User: The target is a DUF2442 domain-containing protein from Bacillota: MQDYFPVVVQVIPLDNYHVQVFFDNGKIVEYDASSLLQGEVFKPLQDIQVFKDTCTVLNDTLAWDISGDRSLSECIDLDPFMLYELESINHLIA

The starting antibody Fv, numbered sequentially along each chain, is: VH: QITLKESGPTLVKPTQTLTLTCTFSGFSLERHGTLVSWIRQPPGKALEWLALIWWNDDNENNPSLKSRLTVTKDTSKNQVVLTMTNMDPVDTATYYCARGHTLEALKYWGQGTLVTVSS VL: DIQMTQSPSSLSTSVGDRVTITCRASQGVGAFLAWYQQKPGKAPKLLIYEASTLRSGVASRFSGSGSGTDFTFTISSLQPEDVATYFCQQYYDYPLTFGQGTKLEIK

The predicted pose of the binder on its target:
């Protein structure tokens, strides 16, 4: 049978620099992005409004569209396999 | 489930060229940001990153070994190939491939294969 | 190249003791620092990434802290199964570099 390749279909950024991440198979996780903000490429996201406004789905994963042009190659994106291994929060939003 | 496995010769003579193949499953090396790295570890010593190749065929080589290393991929076979020229006994090590993503730690490693370089 | 220096090189202590291992980068690496555990004959196992984020499924006695150049790895109460060599690794810039390792043993 085919292996499941995680695909993110929706993201909801929160005020504490967390993101709720929704996979196409129904799994939901909460990712804590706060530690990423110390990297040079992530510095613009230290502004919570920028963090929330640029947070989106690109390349089938959690991404931030800093440039505003929805470029698949210019965005900051995360490995969906690492996100998928996070503990499910489905029970909290039933 | 992500798996990786290294294969190739376990004994190589000095000056020969080593070719190692990483065969993987459970992910596609065509997805943006995805990469495969090669890392080695001489017996009892530290890990040394060798090279990587990204989904878009870009690659990086450790500058201390740059002229000796070539990394290629065949995404239709789920394979990445490391070629290392002019092997020497100091290159004796366990060689690993690992799956990563841009700016992320290496979670998924192969079991490793010991390559001994001796006459 | 960013050099990673671990301290100590080896450590022998008792079950239940607190273990602290430090890692220093020659340049700032932000929070792009990982800690690996390696047992003989096995591939490294990622325990902590982004300096302080515990990988899912890893025991809560393991923790990491720090940013920039100075990082600390802690085992709050050493267990027999924690006997291993521990490595830090920066992934801020290429070439990717590892600390020389800390061999942890039980007295």
């Amino acid at each position: 049978m085919q292996d499941y390749f995680p695909v993110v279909v929706q993201v909801i950024p929160l005020d504490n620099y967390h993101v709720q991440v929704f996979f196409d198979n129904g799994k939901i996780v909460e990712y804590d992005a706060s530690s990423l903000l110390q990297g040079e490429v992530f510095k613009p996201l230290q502004d919570i409004q920028v963090f929330k406004d640029t947070c989106t789905v690109l390349n089938d994963t959690l991404a931030w569209d800093i440039s505003g042009d929805r470029s698949l190659s210019e965005c900051i994106d995360l490995d969906p396999f690492m996100l998928y291994e996070l503990e499910s929060i489905n029970h909290l939003i039933a | 489930q992500i798996t990786l496995k290294e294969s190739g010769p376990t004994l190589v003579k000095p000056t020969q060229t080593l070719t190692l193949t990483c065969t993987f499953s459970g992910f596609s090396l065509e997805r943006h940001g995805t990469l495969v790295s090669w890392i080695r570890q001489p017996p009892g010593k530290a890990l040394e990153w060798l090279a990587l190749i990204w989904w878009n065929d870009d690659n990086e080589n450790n500058p201390s070994l740059k002229s000796r290393l070539t990394v290629t991929k065949d995404t239709s076979k789920n394979q990445v190939v490391l070629t290392m020229t002019n092997m020497d006994p100091v290159d004796t090590a366990t060689y690993y491939c690992a799956r990563g993503h841009t700016l992320e730690a290496l979670k998924y490693w192969g079991q490793g294969t010991l390559v001994t370089v001796s006459s | 190249d960013i050099q990673m220096t671990q301290s100590p090189s080896s450590l022998s202590t008792s079950v239940g003791d607190r273990v602290t291992i430090t890692c220093r980068a020659s340049q700032g690496v932000g929070a792009f620092l990982a800690w690996y555990q390696q047992k003989p004959g096995k591939a490294p196992k990622l325990l902590i990434y982004e300096a302080s984020t515990l990988r899912s499924g890893v025991a809560s006695r393991f923790s990491g802290s720090g940013s920039g150049t100075d990082f600390t790895f802690t085992i709050s109460s050493l267990q027999p199964e924690d006997v291993a060599t521990y490595f830090c690794q920066q992934y801020y810039d290429y070439p990717l570099t590892f600390g020389q390792g800390t061999k942890l043993e039980i007295k």

Reply: Every structure and binding effect described here is a computational prediction, not a measurement.

User: True or false: the VH Tyr108His mutant binds less tightly than the starting design.

Reply: True, it is predicted to bind less tightly. Tyr108, in CDR-H3, hydrogen-bonds to target Glu85. The shorter histidine may not reach that partner, but the mutant has no reliable modelled pose to show this.

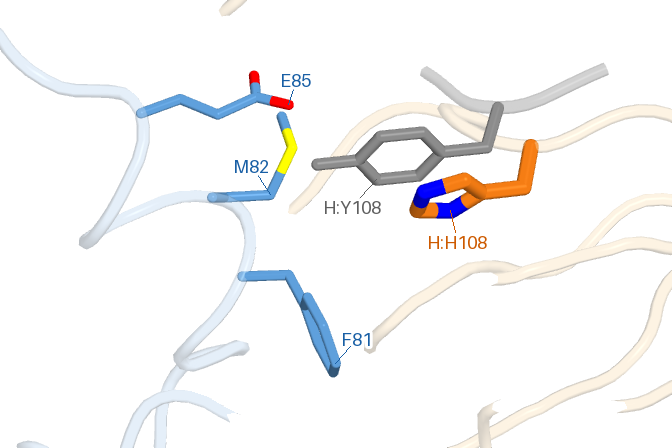
VH Tyr108His near target Phe81, Met82 and Glu85, with the old side chain gray, the new one orange and the target's residues blue. The close-ups each come from a single predicted structure, whose polar contacts are dashed; a bond that most other predictions lack is treated as absent in the text.

User: Would ordering VH Leu103Val give me a better binder?

Reply: No, the prediction is a worse binder. Leu103 in CDR-H3 rests against target Phe42. Valine is also hydrophobic but one carbon shorter, so it may fall short of the ring, though its placement is uncertain.

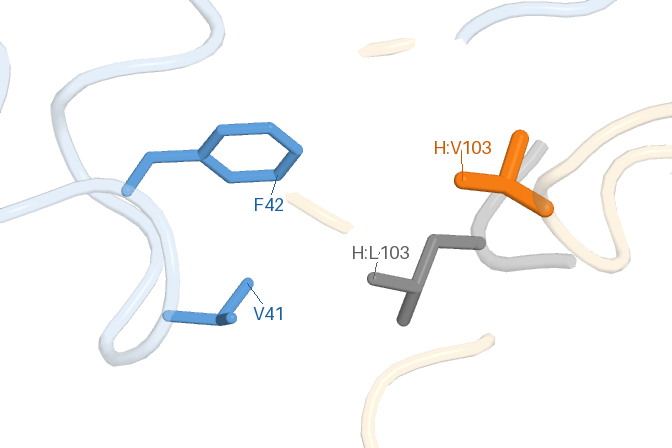
VH Leu103Val, laid onto the earlier design's pose, beside target Val41 and Phe42.

User: Is binding lower or higher after VH Phe27Trp?

Reply: Predicted binding is lower. Phe27 in CDR-H1 makes an aromatic contact with target Phe81. Tryptophan's double ring may fit that space poorly, but the mutant complex is too uncertain to tell.

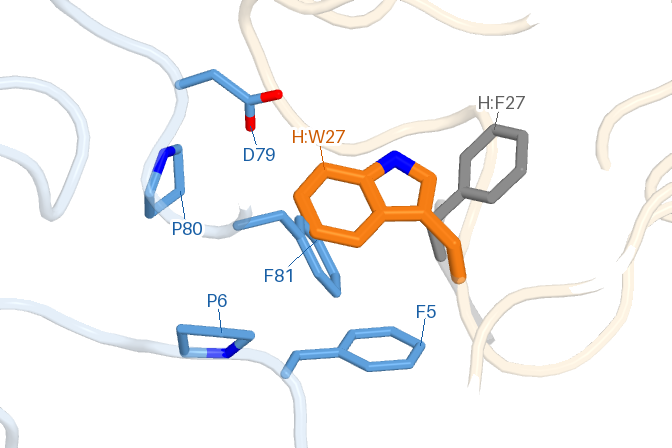
VH Phe27Trp, overlaid on the earlier pose, near target Phe5, Pro80 and Phe81.

User: True or false: VH Glu60Lys/VL Tyr91Asn weakens binding.

Reply: True, according to the prediction. Neither VH Glu60 in CDR-H2 nor VL Tyr91 in CDR-L3 touches the target consistently, and the mutant cannot be placed with confidence. The contacts do not explain the loss or point to either mutation.

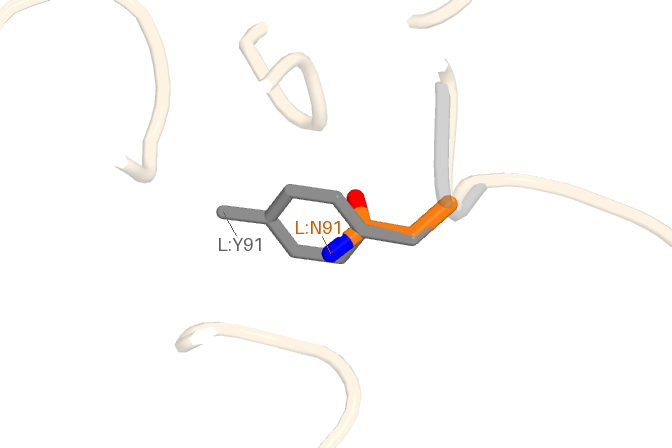
VL Tyr91Asn, overlaid on the earlier pose, with no target residue close enough to draw.

User: Would VH Phe27Val give me a better binder than I have now?

Reply: No, it is expected to be worse. Valine removes the ring that meets target Phe81, and no dependable pose emerges. Since both a larger and a smaller side chain lose, this site probably suits phenylalanine's particular shape.

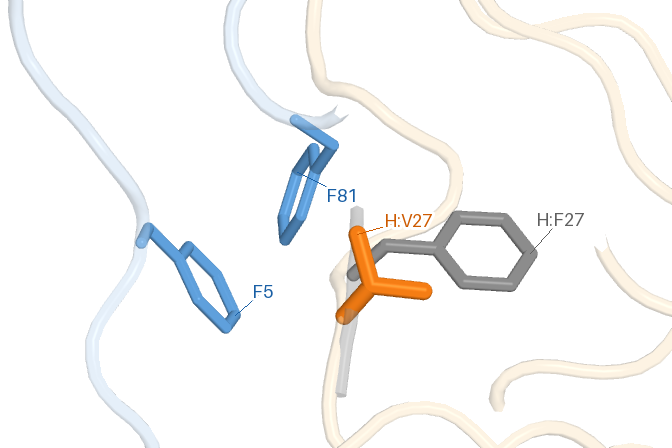
VH Phe27Val, overlaid on the earlier pose, beside target Phe5 and Phe81.

User: Does binding go down or up with VH Arg31Lys/His32Ser?

Reply: Computed binding goes down. In CDR-H1, Arg31 hydrogen-bonds to the backbone of target Pro6 and lies against Pro80. VH His32 hydrogen-bonds to target Asn59, Asp77 and the Leu72 backbone. The replacements may disrupt this network, but their contacts are unresolved and their effects cannot be separated here.

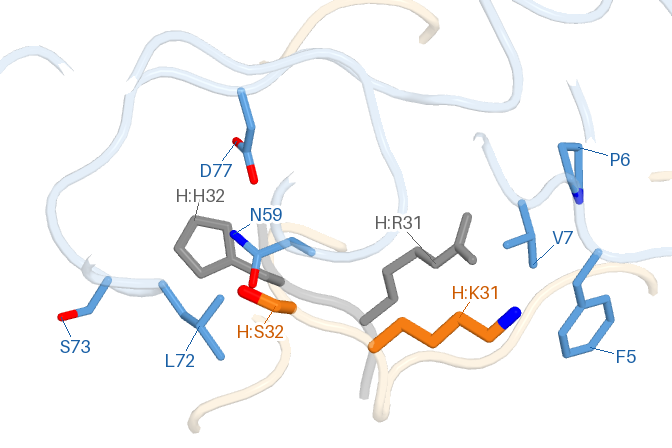
VH Arg31Lys/His32Ser, overlaid on the earlier pose, near target Pro6, Asn59, Leu72 and Asp77.

User: True or false: VH His32Asn alone loosens binding.

Reply: True, modelled binding is weaker. Asparagine can form hydrogen bonds, but it may not span target Asn59, Asp77 and Leu72, or press against Asn59, as the histidine ring does. Without a trustworthy pose, that is only an inference. The starting design is still the current lead.

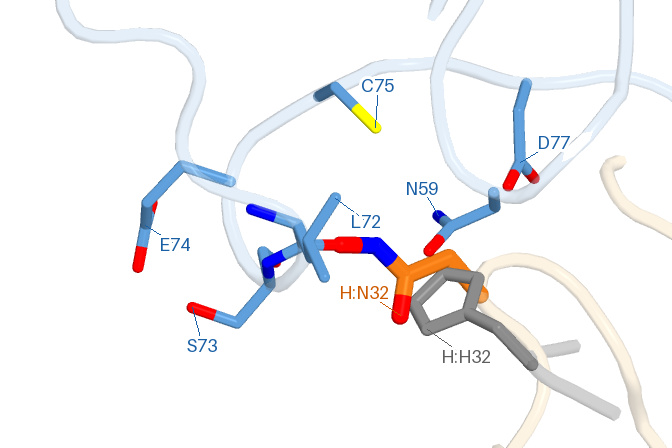
VH His32Asn among target Asn59, Leu72, Ser73 and Asp77.

User: Would ordering VL Thr53Lys get me a better binder?

Reply: Yes, a far better one by prediction, and it becomes the current lead. Thr53 in CDR-L2 has no stable contact, whereas lysine hydrogen-bonds to the backbone of target Asp32. Its length likely brings a donor within reach, and its positive charge may suit this acidic target.

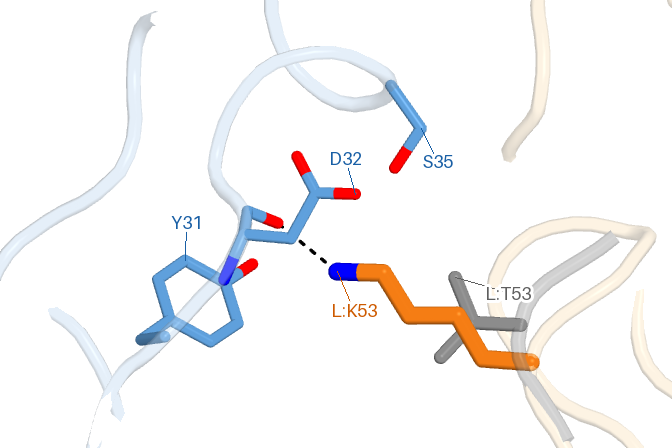
VL Thr53Lys beside target Tyr31, Asp32 and Ser35.

User: Is binding lower or higher after adding VH Lys107Arg?

Reply: Much higher, as computed, so the current lead now carries both mutations. Lys107 in CDR-H3 touches target Met82 and forms a salt bridge with Glu85, and arginine does the same. Nearby, VH Glu104 loses a hydrogen bond to the backbone of target Asp79, but its negative charge also no longer sits close to that aspartate's. Reduced repulsion or arginine's broader charged group may help, though the contacts do not fully explain so large a gain.

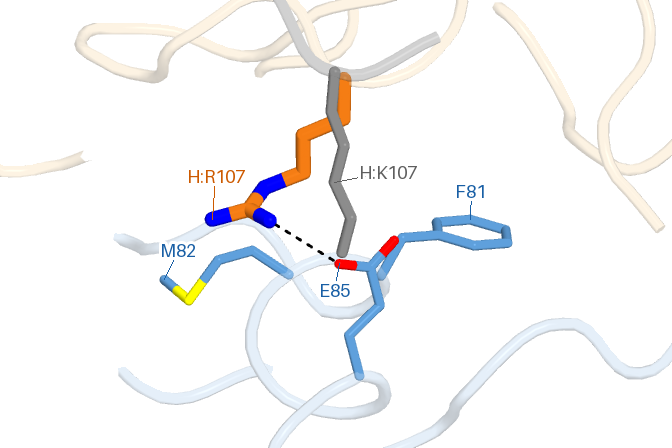
VH Lys107Arg beside target Phe81, Met82 and Glu85.

User: True or false: the VL Ala31Asn mutant binds less tightly than the current lead.

Reply: True, its predicted binding is weaker. Ala31 in CDR-L1 sits against target Ser35. Asparagine keeps that contact and adds a hydrogen bond to the serine's backbone, while VL Lys53 also gains a bond to it. The contacts do not account for the loss, and show that extra hydrogen bonds need not help.

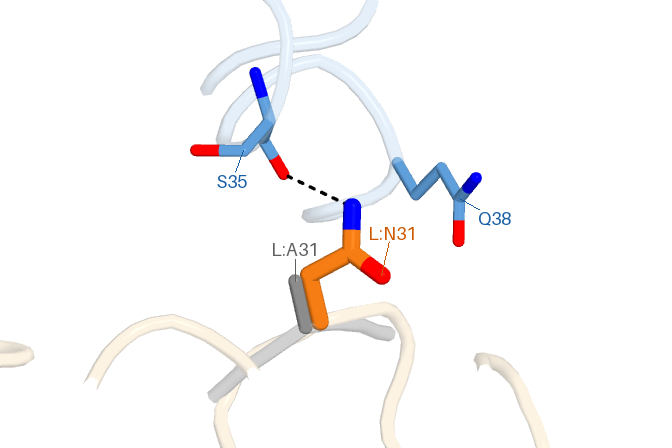
VL Ala31Asn beside target Ser35 and Gln38.

User: Would VL Lys53Val be a better binder to order?

Reply: No, it is predicted to be far worse. The hydrogen bond to the backbone of target Asp32 disappears, and valine only grazes Ser35. Like the original threonine, it is short, branched and uncharged, which supports the idea that this position needs lysine's reach and charged tip.

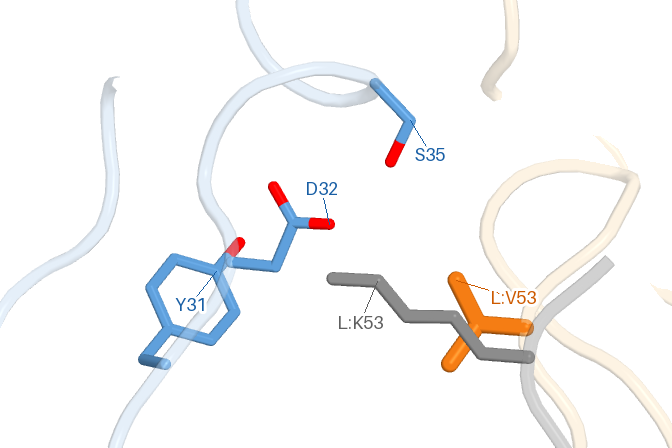
VL Lys53Val near target Tyr31, Asp32 and Ser35.

User: Is binding lower or higher with VH Arg107His?

Reply: Much lower in the prediction. Histidine stays against target Met82 but loses the salt bridge to Glu85, and a new contact between VH His32 and target Asp77 does not compensate. Giving up a polar interaction with nothing in its place is a plausible cause.

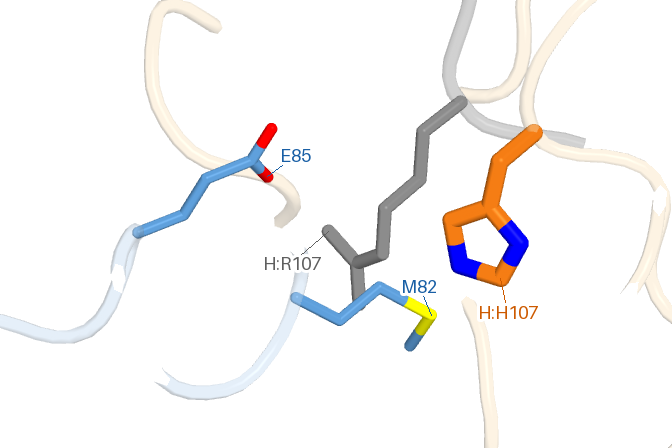
VH Arg107His beside target Met82 and Glu85.

User: True or false: VH Asn56Asp/VL Arg55Met binds less tightly than the current lead.

Reply: True, weaker binding is expected. VH position 56, in CDR-H2, has no lasting target contact either way. In CDR-L2, Met55 trades arginine's salt bridge with target Glu85 for packing against Met82 and Glu85. VL Ser56 loses its bond to the target Glu85 backbone, and VH Glu104 nears the like charge of target Asp79, although VH Tyr108 gains contact with target Phe81. Poorer electrostatics may be responsible, but neither mutation is tested alone.

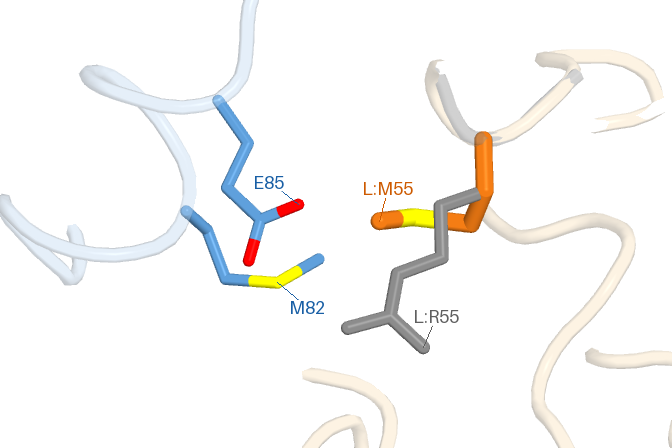
VL Arg55Met beside target Met82 and Glu85.

User: Would ordering VH Arg31Thr improve on what I have?

Reply: No, it models as a roughly equivalent binder, so the current lead keeps arginine. Arg31 bonds to the backbones of target Pro6 and Asp60 and touches Pro80, while threonine makes no persistent contact. Those interactions apparently add little overall, perhaps because holding a flexible arginine still has its own cost.

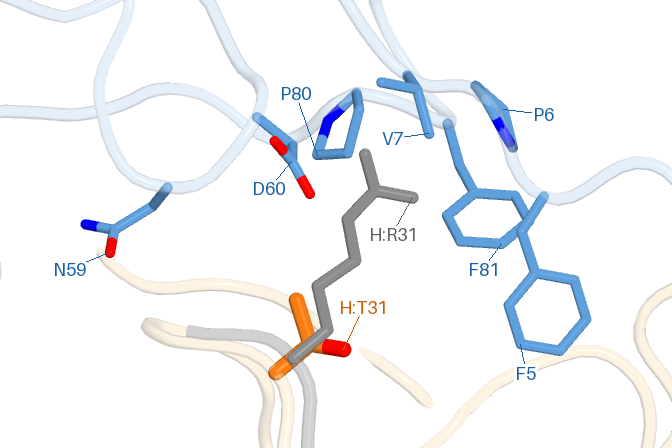
VH Arg31Thr near target Pro6, Asp60 and Pro80.

User: Does VH Arg99Ser lower or raise binding?

Reply: It lowers predicted binding sharply. Arg99 in CDR-H3 forms a salt bridge with target Asp79 and leans on Phe81, and serine does neither. Arginine seems to serve twice here, pairing with the acid while covering the neighbouring ring.

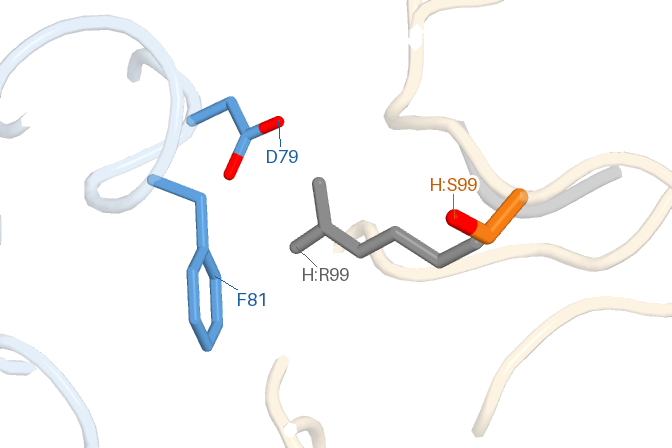
VH Arg99Ser beside target Asp79 and Phe81.

User: True or false: VH Arg107Asn binds less tightly than the current lead.

Reply: False; computed binding is roughly equal, and arginine stays. Asparagine loses the salt bridge to target Glu85 but still touches Met82 and gains a hydrogen bond to Asp79. VH Glu104 regains both its backbone bond and its like-charge approach to target Asp79, and VH His32 settles against target Asp77. The new hydrogen bonds may offset the lost bridge, so a positive charge appears dispensable here.

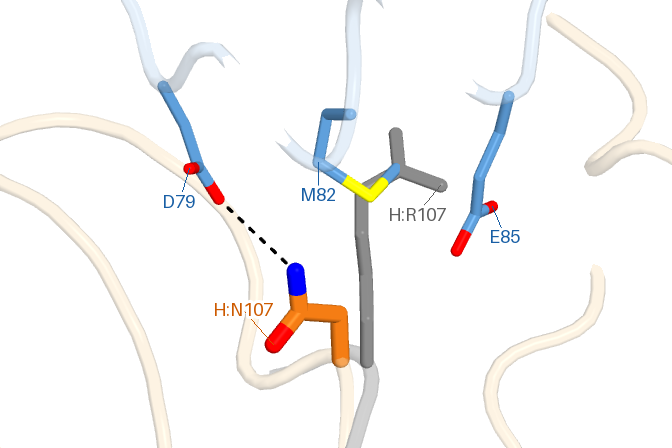
VH Arg107Asn near target Asp79, Met82 and Glu85.

User: Would ordering VL Gly30Ala/Tyr92Asn give me a better binder?

Reply: Yes, a better one is predicted, and both mutations join the current lead. In CDR-L1, Gly30 only brushes target Gln38, whereas alanine, with its added methyl group, packs against it. In CDR-L3, Tyr92 has a marginal contact with target Glu40 that asparagine lacks. The added packing could explain the gain, but neither mutation can be credited separately.

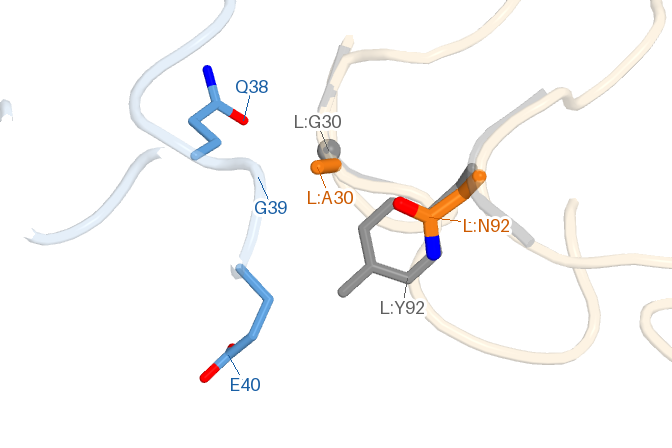
VL Gly30Ala/Tyr92Asn near target Gln38, Gly39 and Glu40.

User: Is binding lower or higher after VH Phe27Tyr/Arg31Phe?

Reply: Far lower, as modelled. Tyr27 keeps the contact with target Phe81, Phe31 keeps the one with target Pro80, and both now touch target Phe5. Arginine's bonds to the target backbone vanish, but VH Arg31Thr loses those with little effect. The added hydroxyl or aromatic bulk may fit poorly, though the contacts do not single out a cause.

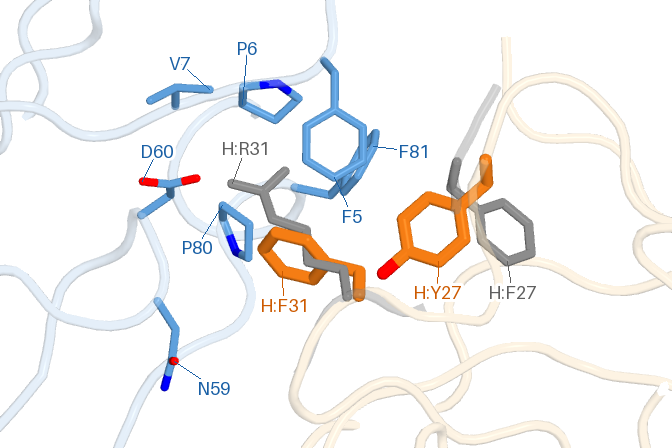
VH Phe27Tyr/Arg31Phe among target Phe5, Pro6, Asp60, Pro80 and Phe81.

User: Which design is best overall?

Reply: The one with VH Lys107Arg and VL Gly30Ala/Thr53Lys/Tyr92Asn, which has a confidently modelled interface and is predicted to bind far better than the start. Its sequence is: VH: QITLKESGPTLVKPTQTLTLTCTFSGFSLERHGTLVSWIRQPPGKALEWLALIWWNDDNENNPSLKSRLTVTKDTSKNQVVLTMTNMDPVDTATYYCARGHTLEALRYWGQGTLVTVSS VL: DIQMTQSPSSLSTSVGDRVTITCRASQGVAAFLAWYQQKPGKAPKLLIYEASKLRSGVASRFSGSGSGTDFTFTISSLQPEDVATYFCQQYNDYPLTFGQGTKLEIK

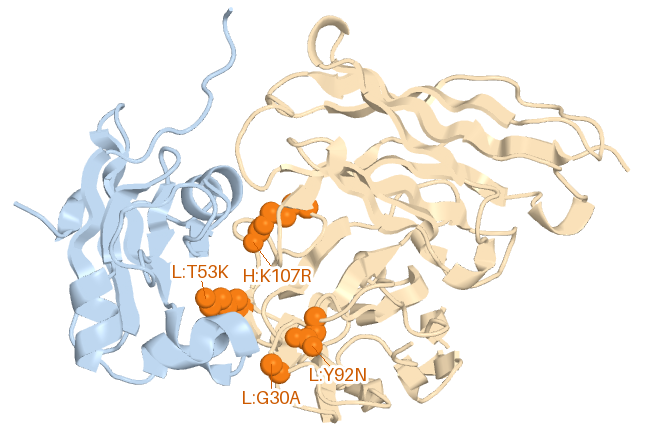
The whole final complex, with the target pale blue, the binder pale orange and the side chains that differ from the start as orange spheres.

User: What does this target want from a binder?

Reply: The predictions favor well-placed polar side chains at its acidic patches. These include VH Arg99 against target Asp79, and VL Lys53 reaching the backbone of target Asp32. At VH 107, beside target Met82, they favor arginine or asparagine well above lysine or histidine, which suggests that geometry matters more than charge alone. They also favor keeping VH Tyr108 at target Glu85, and VH His32 among target Asn59, Leu72 and Asp77.

For hydrophobic contacts, they favor VH Phe27 against target Phe81 and VH Leu103 against target Phe42. Alanine is preferred to asparagine at VL 31, beside target Ser35. VL Ala30 and VL Arg55 also look useful, though that evidence comes from paired mutations, while VH 31 accepts threonine as readily as arginine.

The predictions argue against shortening VH Arg99, VH Leu103 or VL Lys53, resizing VH Phe27, or combining tyrosine at VH 27 with phenylalanine at VH 31. They also caution against choosing a mutation simply because it adds contacts.